# Reading a minibinder interface on a DUF2247 protein

The starting design is a 77-residue minibinder that lays its first and third helices against a DUF2247 family protein from Bacillales. All structures and binding effects here are computed, not measured.

Target: MNYLQLFNDNSIPITWTSILIGIEGPGKFNRLLEWEEIIQYAIGEVNKQQECSELVNEIAFSYSSEGDLIYRLVAKLSNSENIDREVELKKWIVIILSEKLKNTPQSPLYGMLYFTEFWEKFDYPEYSPHLVQGMGNEIKPEEYYSKGYYEKCALEHKQWILHELKKIQE

Starting design: EFFSEAEFKEWFRRLIEVFKKEFEKHFGDDDDEAREEFEEIIENFEDGQSDNGGGFDVEAFRAFLHKMIRFFRRFIR

The predicted pose of the binder on its target:
């Protein structure tokens, strides 16, 4: 998976803070960015001649075997950005969820558990569109795990992504 | 929100029926280890509810759901 290409394909601005989150692993995910895609991103930035930062040049001339170096350089770049990490984390949530919606389980039980598991990875943020079983609702379990409810839930997640992408792209 | 302990117990019983129906699709009567694991998840949650001062414990219920997700994950594609 090339996540930086997914950011570009969705017109989501890439920042060194969003790259740092991708290295550390968003929420409870492991690292999602390969060192090579970070190097290629840095090469692209140098070729644009938009940024003369020595740190970006060092990443661009790094080898993928030098992950510790690349990590330290990205951390320095991110630190100087002073960007809201929660905003950048939500970019990752939107992209990961968008990809996971392409291959949802057919079974309503496993589909609802799939969504609950996803939001657990981010500790159930209050902006989540997902209504977790038993968390302030009394929906009968048979209804919660029904086909109709699952289809509604999947649609609500798709609508949430479109809404959040609109806000990010402004 | 649940209005009473009786309403919660009936709601939870229905939830367990949903999970039991799914369990029975994948495990036969001779799957004692799986059955014991499944029942332990339920019993651990139920025992913890009485120790929490009688109120609904959201964090205990989340832990119950996560254990059920991990238990059934082997069948998620």
């Amino acid at each position: 998976m090339n996540y930086l290409q997914l950011f570009n394909d969705n017109s989501i601005p890439i920042t060194w803070t969003s790259i740092l989150i991708g290295i550390e692993g968003p929420g409870k995910f492991n690292r999602l960015l390969e060192w090579e895609e970070i190097i290629q991103y840095a090469i692209g930035e140098v070729n644009k001649q938009q940024e003369c930062s020595e740190l970006v040049n060092e990443i661009a001339f790094s080898y993928s075997s030098e992950g510790d170096l690349i990590y330290r350089l990205v951390a320095k770049l991110s630190n100087s950005e002073n960007i809201d990490r929660e905003v950048e984390l939500k970019k990752w949530i939107v992209i990961i969820l968008s990809e996971k919606l392409k291959n949802t389980p057919q079974s309503p039980l496993y589909g609802m558990l799939y969504f609950t598991e996803f939001w657990e990875k981010f500790d159930y943020p209050e902006y989540s569109p997902h209504l977790v079983q038993g968390m302030g609702n009394e929906i009968k379990p048979e209804e919660y795990y029904s086909k109709g409810y699952y289809e509604k839930c999947a649609l609500e997640h798709k609508q949430w992504i479109l809404h959040e992408l609109k806000k990010i792209q402004e | 929100e649940f209005f009473s302990e009786a309403e919660f117990k009936e709601w939870f019983r229905r939830l367990i029926e949903v999970f039991k129906k799914e369990f029975e699709k994948h495990f036969g009567d001779d799957d004692d280890e799986a059955r014991e694991e499944f029942e332990e998840i339920i019993e651990n949650f139920e025992d913890g509810q009485s120790d929490n001062g009688g109120g609904f414990d959201v964090e205990a219920f989340r832990a119950f759901l996560h254990k059920m997700i991990r238990f059934f994950r082997r069948f998620i594609r």

The binder's first helix runs from the target's Pro141 to its Leu109 and Tyr110. The third reaches from the target's loop residue Met135, past Tyr124 and Glu117, to the same Tyr110.

## The two contact helices

Asparagine in place of Phe2, with alanine in place of Glu22, greatly weakens predicted binding. In the starting design, Phe2 only grazes the target's Glu138, while Glu22 on the first helix lies against target Leu109 and hydrogen-bonds to Tyr110. Alanine cannot make that bond, a plausible cause, but the variant has no reliable pose to inspect.

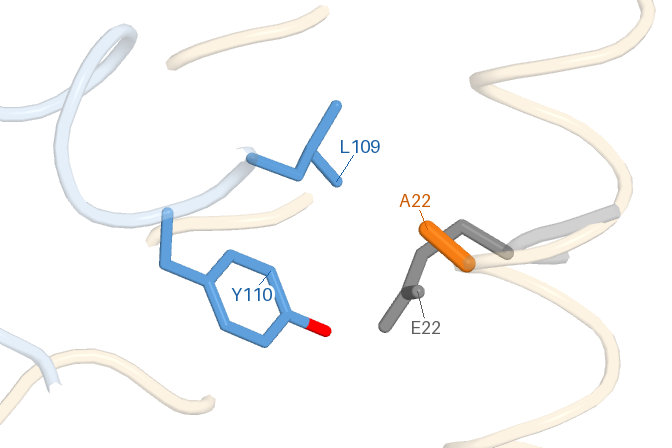
Alanine (orange) in place of Glu22 (gray), beside the target's Leu109 and Tyr110 (blue). Throughout, dashed lines are the polar contacts of just the one model drawn; the text counts only contacts that most of the models share.

The change to threonine in place of Arg14 and tyrosine in place of Phe61 seems to help predicted binding. Threonine gives up a salt bridge to target Glu142 but still touches it and Pro141. On the third helix, tyrosine keeps the ring's contacts with target Gln133 and Met135, adds Gly134, and hydrogen-bonds to the Gln133 backbone. The added hydroxyl may explain the gain, although neither replacement is tested alone. Both carry forward into the running best.

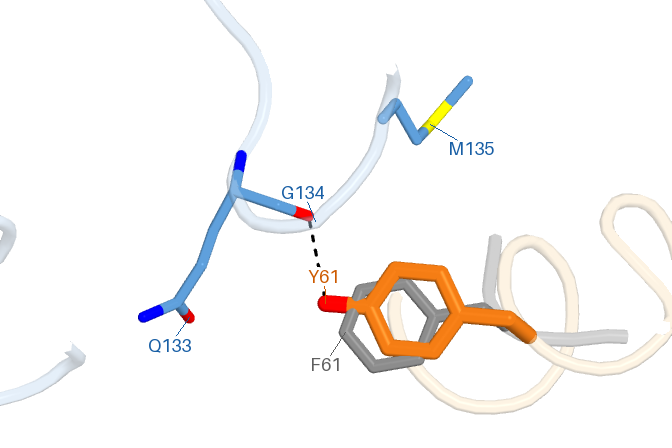
Tyrosine in place of Phe61, with the target's Gln133, Gly134 and Met135.

## The histidines and the N-terminal loop

The predicted effect of tryptophan in place of His26 and lysine in place of His66, judged against the running best, is a large reduction in binding. His26 hydrogen-bonds to target Tyr110, and His66 to target Tyr124 while resting against Glu120. A bulkier ring and a flexible chain may each miss histidine's geometry, though no dependable pose emerges to confirm this.

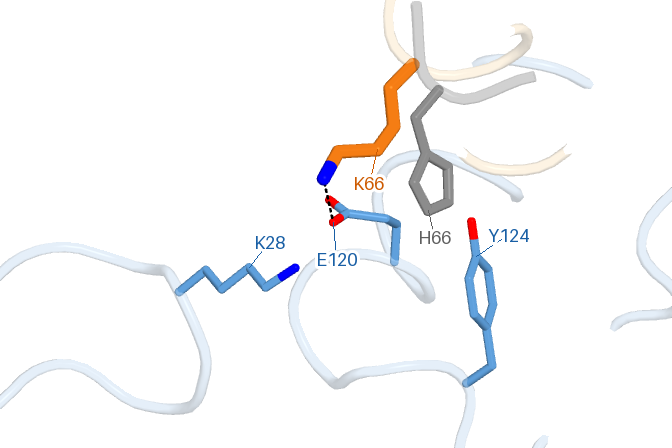
Lysine in place of His66, near the target's Glu120 and Tyr124.

Asparagine in place of Phe2, now with leucine in place of Phe3, weakens modelled binding. In this loop, a backbone hydrogen bond to target Glu138 shifts from position 3 to position 2, and leucine still touches Glu138. These small differences do not readily explain the loss.

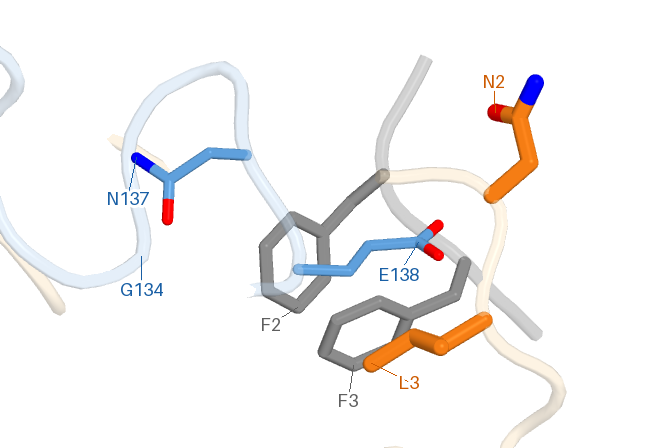
Asparagine and leucine in place of Phe2 and Phe3, near the target's Gly134, Asn137 and Glu138.

Putting lysine in place of Val18 and glycine in place of His66 seems to hurt predicted binding badly. Val18, on the first helix, sits against the target's Pro141 and Tyr145, a surface that probably suits a charge poorly. Glycine removes the side chain that bonds to target Tyr124 and tends to loosen helices. The variant cannot be placed with confidence, and either replacement could be responsible.

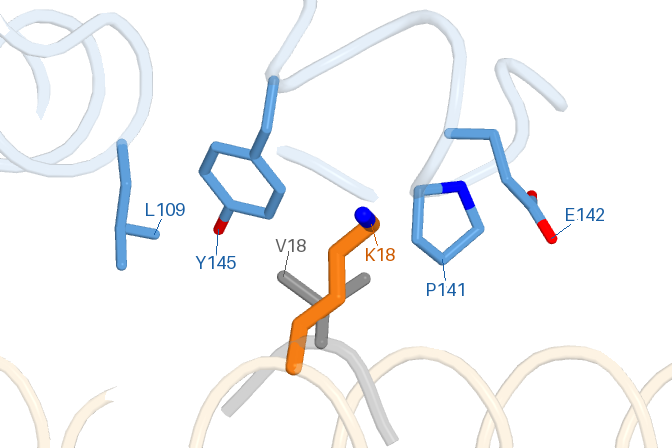
Lysine in place of Val18, with the target's Pro141, Glu142 and Tyr145.

## Along the third helix

With methionine in place of Phe72 and asparagine in place of Arg73, the computed effect on binding is about neutral. Methionine takes over the contact with target Tyr110, and asparagine trades a salt bridge with target Glu117 for a hydrogen bond. Elsewhere, the binder's His26 and Phe75 let go of Tyr110, while its Phe19 gains target Leu113 and Tyr145, perhaps in compensation. The running best stays unchanged.

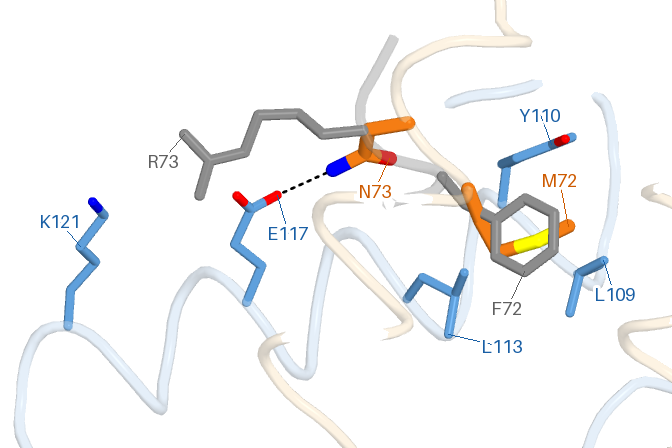
Methionine and asparagine in place of Phe72 and Arg73, with the target's Tyr110, Leu113 and Glu117.

Methionine in place of both Glu1 and Arg62 improves predicted binding. Position 1 has little contact before or after. Arg62 forms a salt bridge with target Asp123 and touches Tyr124; methionine loses the bridge but settles among the target's Tyr124, Val132 and Met135, and binder Val58 regains contact with Met135. This largely nonpolar patch is the likelier source of the gain, though the replacements are not separated. Both join the running best.

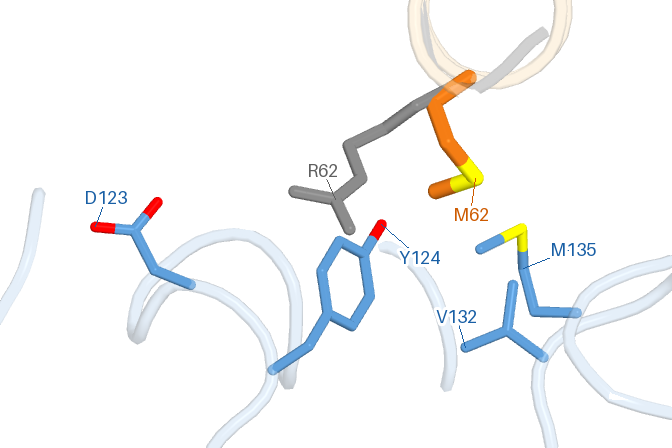
Methionine in place of Arg62, with the target's Asp123, Tyr124, Val132 and Met135.

## The nonpolar faces of the helices

The change to phenylalanine in place of Trp11 and arginine in place of Leu65 seems to hurt modelled binding severely. Trp11 covers the target's Gln133, Gly134 and Pro141 and hydrogen-bonds to the Ile139 backbone, which phenylalanine's ring cannot do. Leu65 only brushes the target, but arginine there may push a charge into a confined space. No trustworthy pose results.

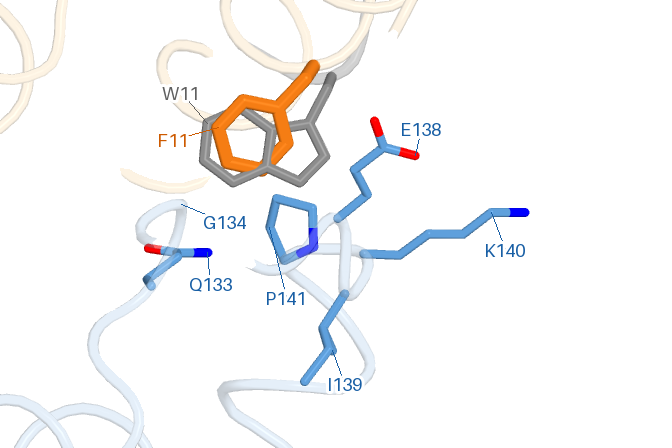
Phenylalanine in place of Trp11, overlaid on the earlier pose near the target's Gln133, Ile139 and Pro141.

The expected effect of phenylalanine in place of Ile69 and threonine in place of Arg73 is a large reduction in binding. Ile69 fits against the target's Leu113, Thr116 and Glu117, where a ring may be too large. Threonine cannot keep the salt bridge to Glu117 and suits helices poorly. With the pose uncertain, both explanations remain open.

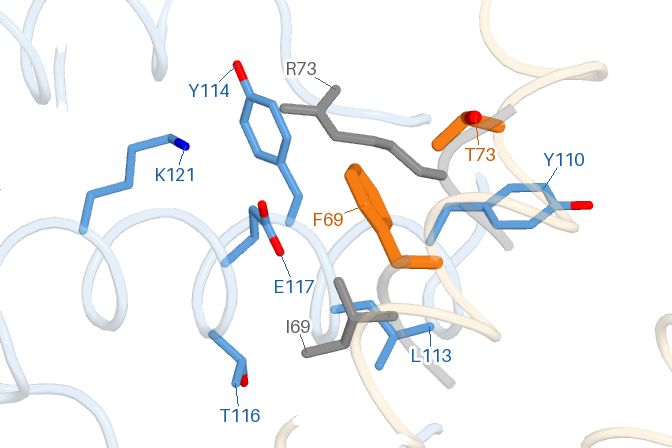
Phenylalanine and threonine in place of Ile69 and Arg73, facing the target's Leu113, Thr116 and Glu117.

Leucine in place of Val58, with arginine in place of Leu65, sharply weakens predicted binding. Val58 touches target Met135, and leucine preserves its nonpolar character, yet the design finds no convincing pose. Arg65, shared by two heavy losses, is the stronger suspect.

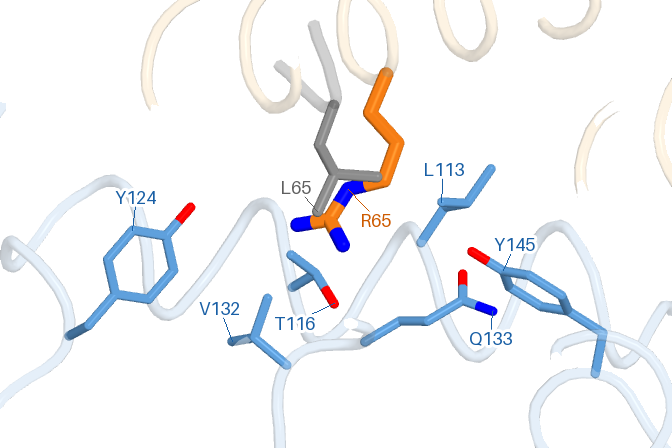
Arginine in place of Leu65, near the target's Thr116, Val132, Gln133 and Tyr145.

Putting methionine in place of Phe2 and phenylalanine in place of Met62 seems to hurt computed binding. Position 2 loses its backbone hydrogen bond and most of its contact with target Glu138. Phe62 keeps target Tyr124 and Met135 but misses Val132, perhaps because a rigid ring follows this surface less well than methionine.

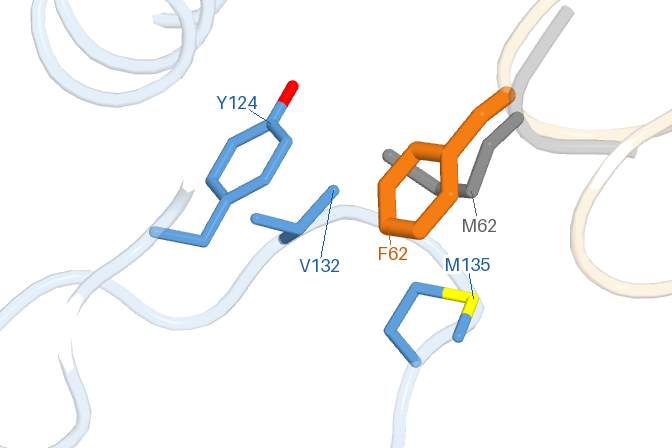
Phenylalanine in place of Met62, with the target's Tyr124, Val132 and Met135.

## Around the target's Leu109 and Tyr110

Against the running best, the predicted effect of alanine in place of Glu22 and glutamate in place of Arg73 is a steep reduction in binding. The pose is unreliable, but alanine cannot bond to target Tyr110 as Glu22 does, and glutamate probably turns attraction to target Glu117 into repulsion.

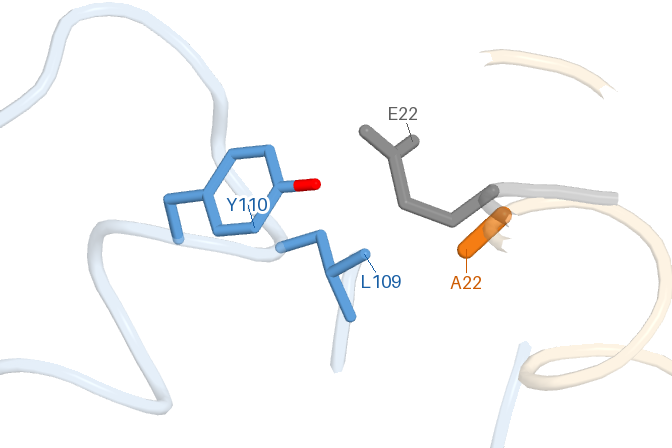
Alanine in place of Glu22, overlaid on the earlier pose beside the target's Leu109 and Tyr110.

Leucine in place of Phe19, with methionine in place of Phe75, greatly weakens modelled binding. The two rings rest on target Leu109 and Tyr110, respectively. Both replacements are nonpolar, yet no clear pose survives, suggesting that shape matters, either at the interface or within the binder's fold.

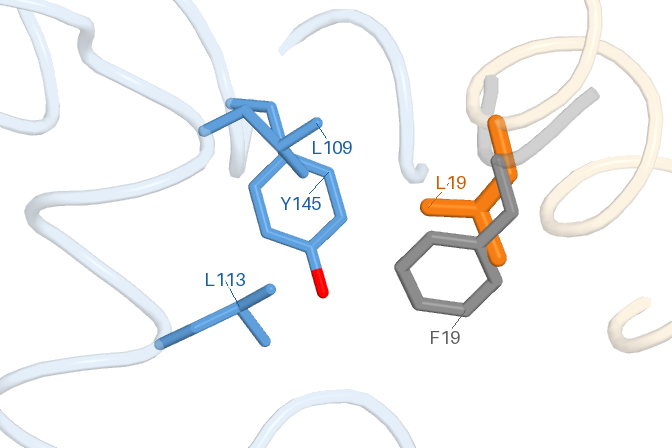
Leucine in place of Phe19, near the target's Leu109, Leu113 and Tyr145.

The change to leucine in place of Val18 and aspartate in place of Glu22 seems to hurt predicted binding greatly. Leucine may crowd target Pro141 and Tyr145, while aspartate keeps the charge but may fall short of target Tyr110. There is no firm pose to decide between them.

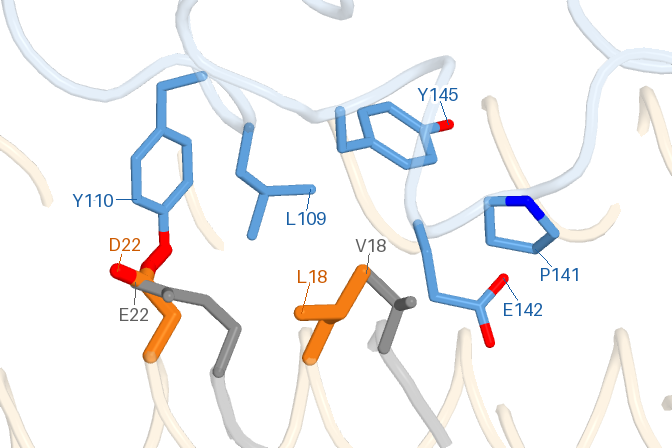
Leucine and aspartate in place of Val18 and Glu22, with the target's Leu109, Tyr110, Pro141 and Tyr145.

The computed effect of aspartate in place of Glu22 and glutamate in place of Ile76 is a large reduction in binding. Ile76, just past the third helix, lies on the target's Tyr110, Leu113 and Tyr114, a patch probably ill suited to a charge. Shortening Glu22 may also contribute, and again the binder's placement is uncertain.

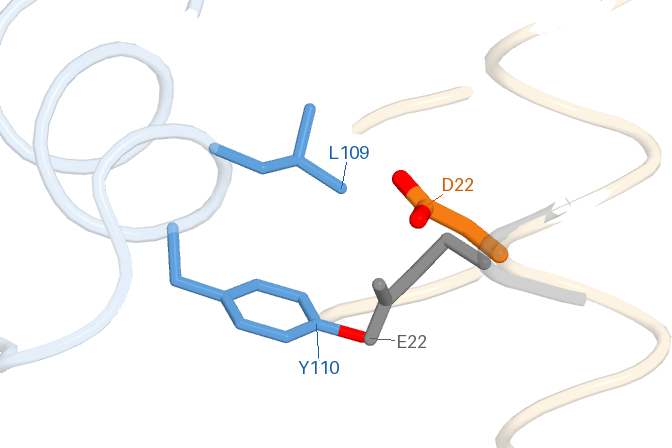
Aspartate in place of Glu22, overlaid on the earlier pose beside the target's Leu109 and Tyr110.

## The whole interface

The best design overall carries Met1, Thr14, Tyr61 and Met62. Its interface is modelled with confidence, and it is predicted to bind far better than the start.

Its sequence: MFFSEAEFKEWFRTLIEVFKKEFEKHFGDDDDEAREEFEEIIENFEDGQSDNGGGFDVEAYMAFLHKMIRFFRRFIR

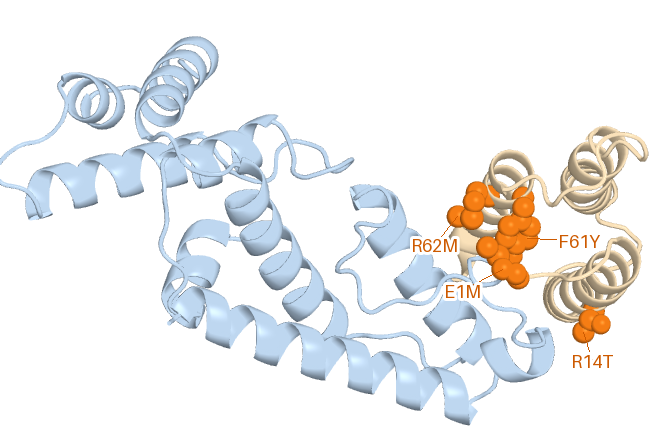
The final complex, with the target pale blue, the binder pale orange and the replaced side chains as orange spheres.

Because replacements come in pairs, preferences at single positions are inferences. Against the target's loops, the predictions favor rings that can hydrogen-bond to backbone, the binder's Trp11 and Tyr61, alongside flexible, nonpolar Met62. They favor keeping binder Glu22 and His26 as partners for target Tyr110, and His66 for target Tyr124. Binder position 73 suits a hydrogen-bond donor that reaches target Glu117, whether arginine or asparagine.

The binder's nonpolar contact comes from compact Val18, Ile69 and Ile76 and aromatic Phe19 and Phe75, while position 72 appears to tolerate methionine. The predictions argue against replacing Phe2, shortening Glu22, adding bulk at 18 or 69, placing an acid at 73, or introducing charge at 18, 65 or 76.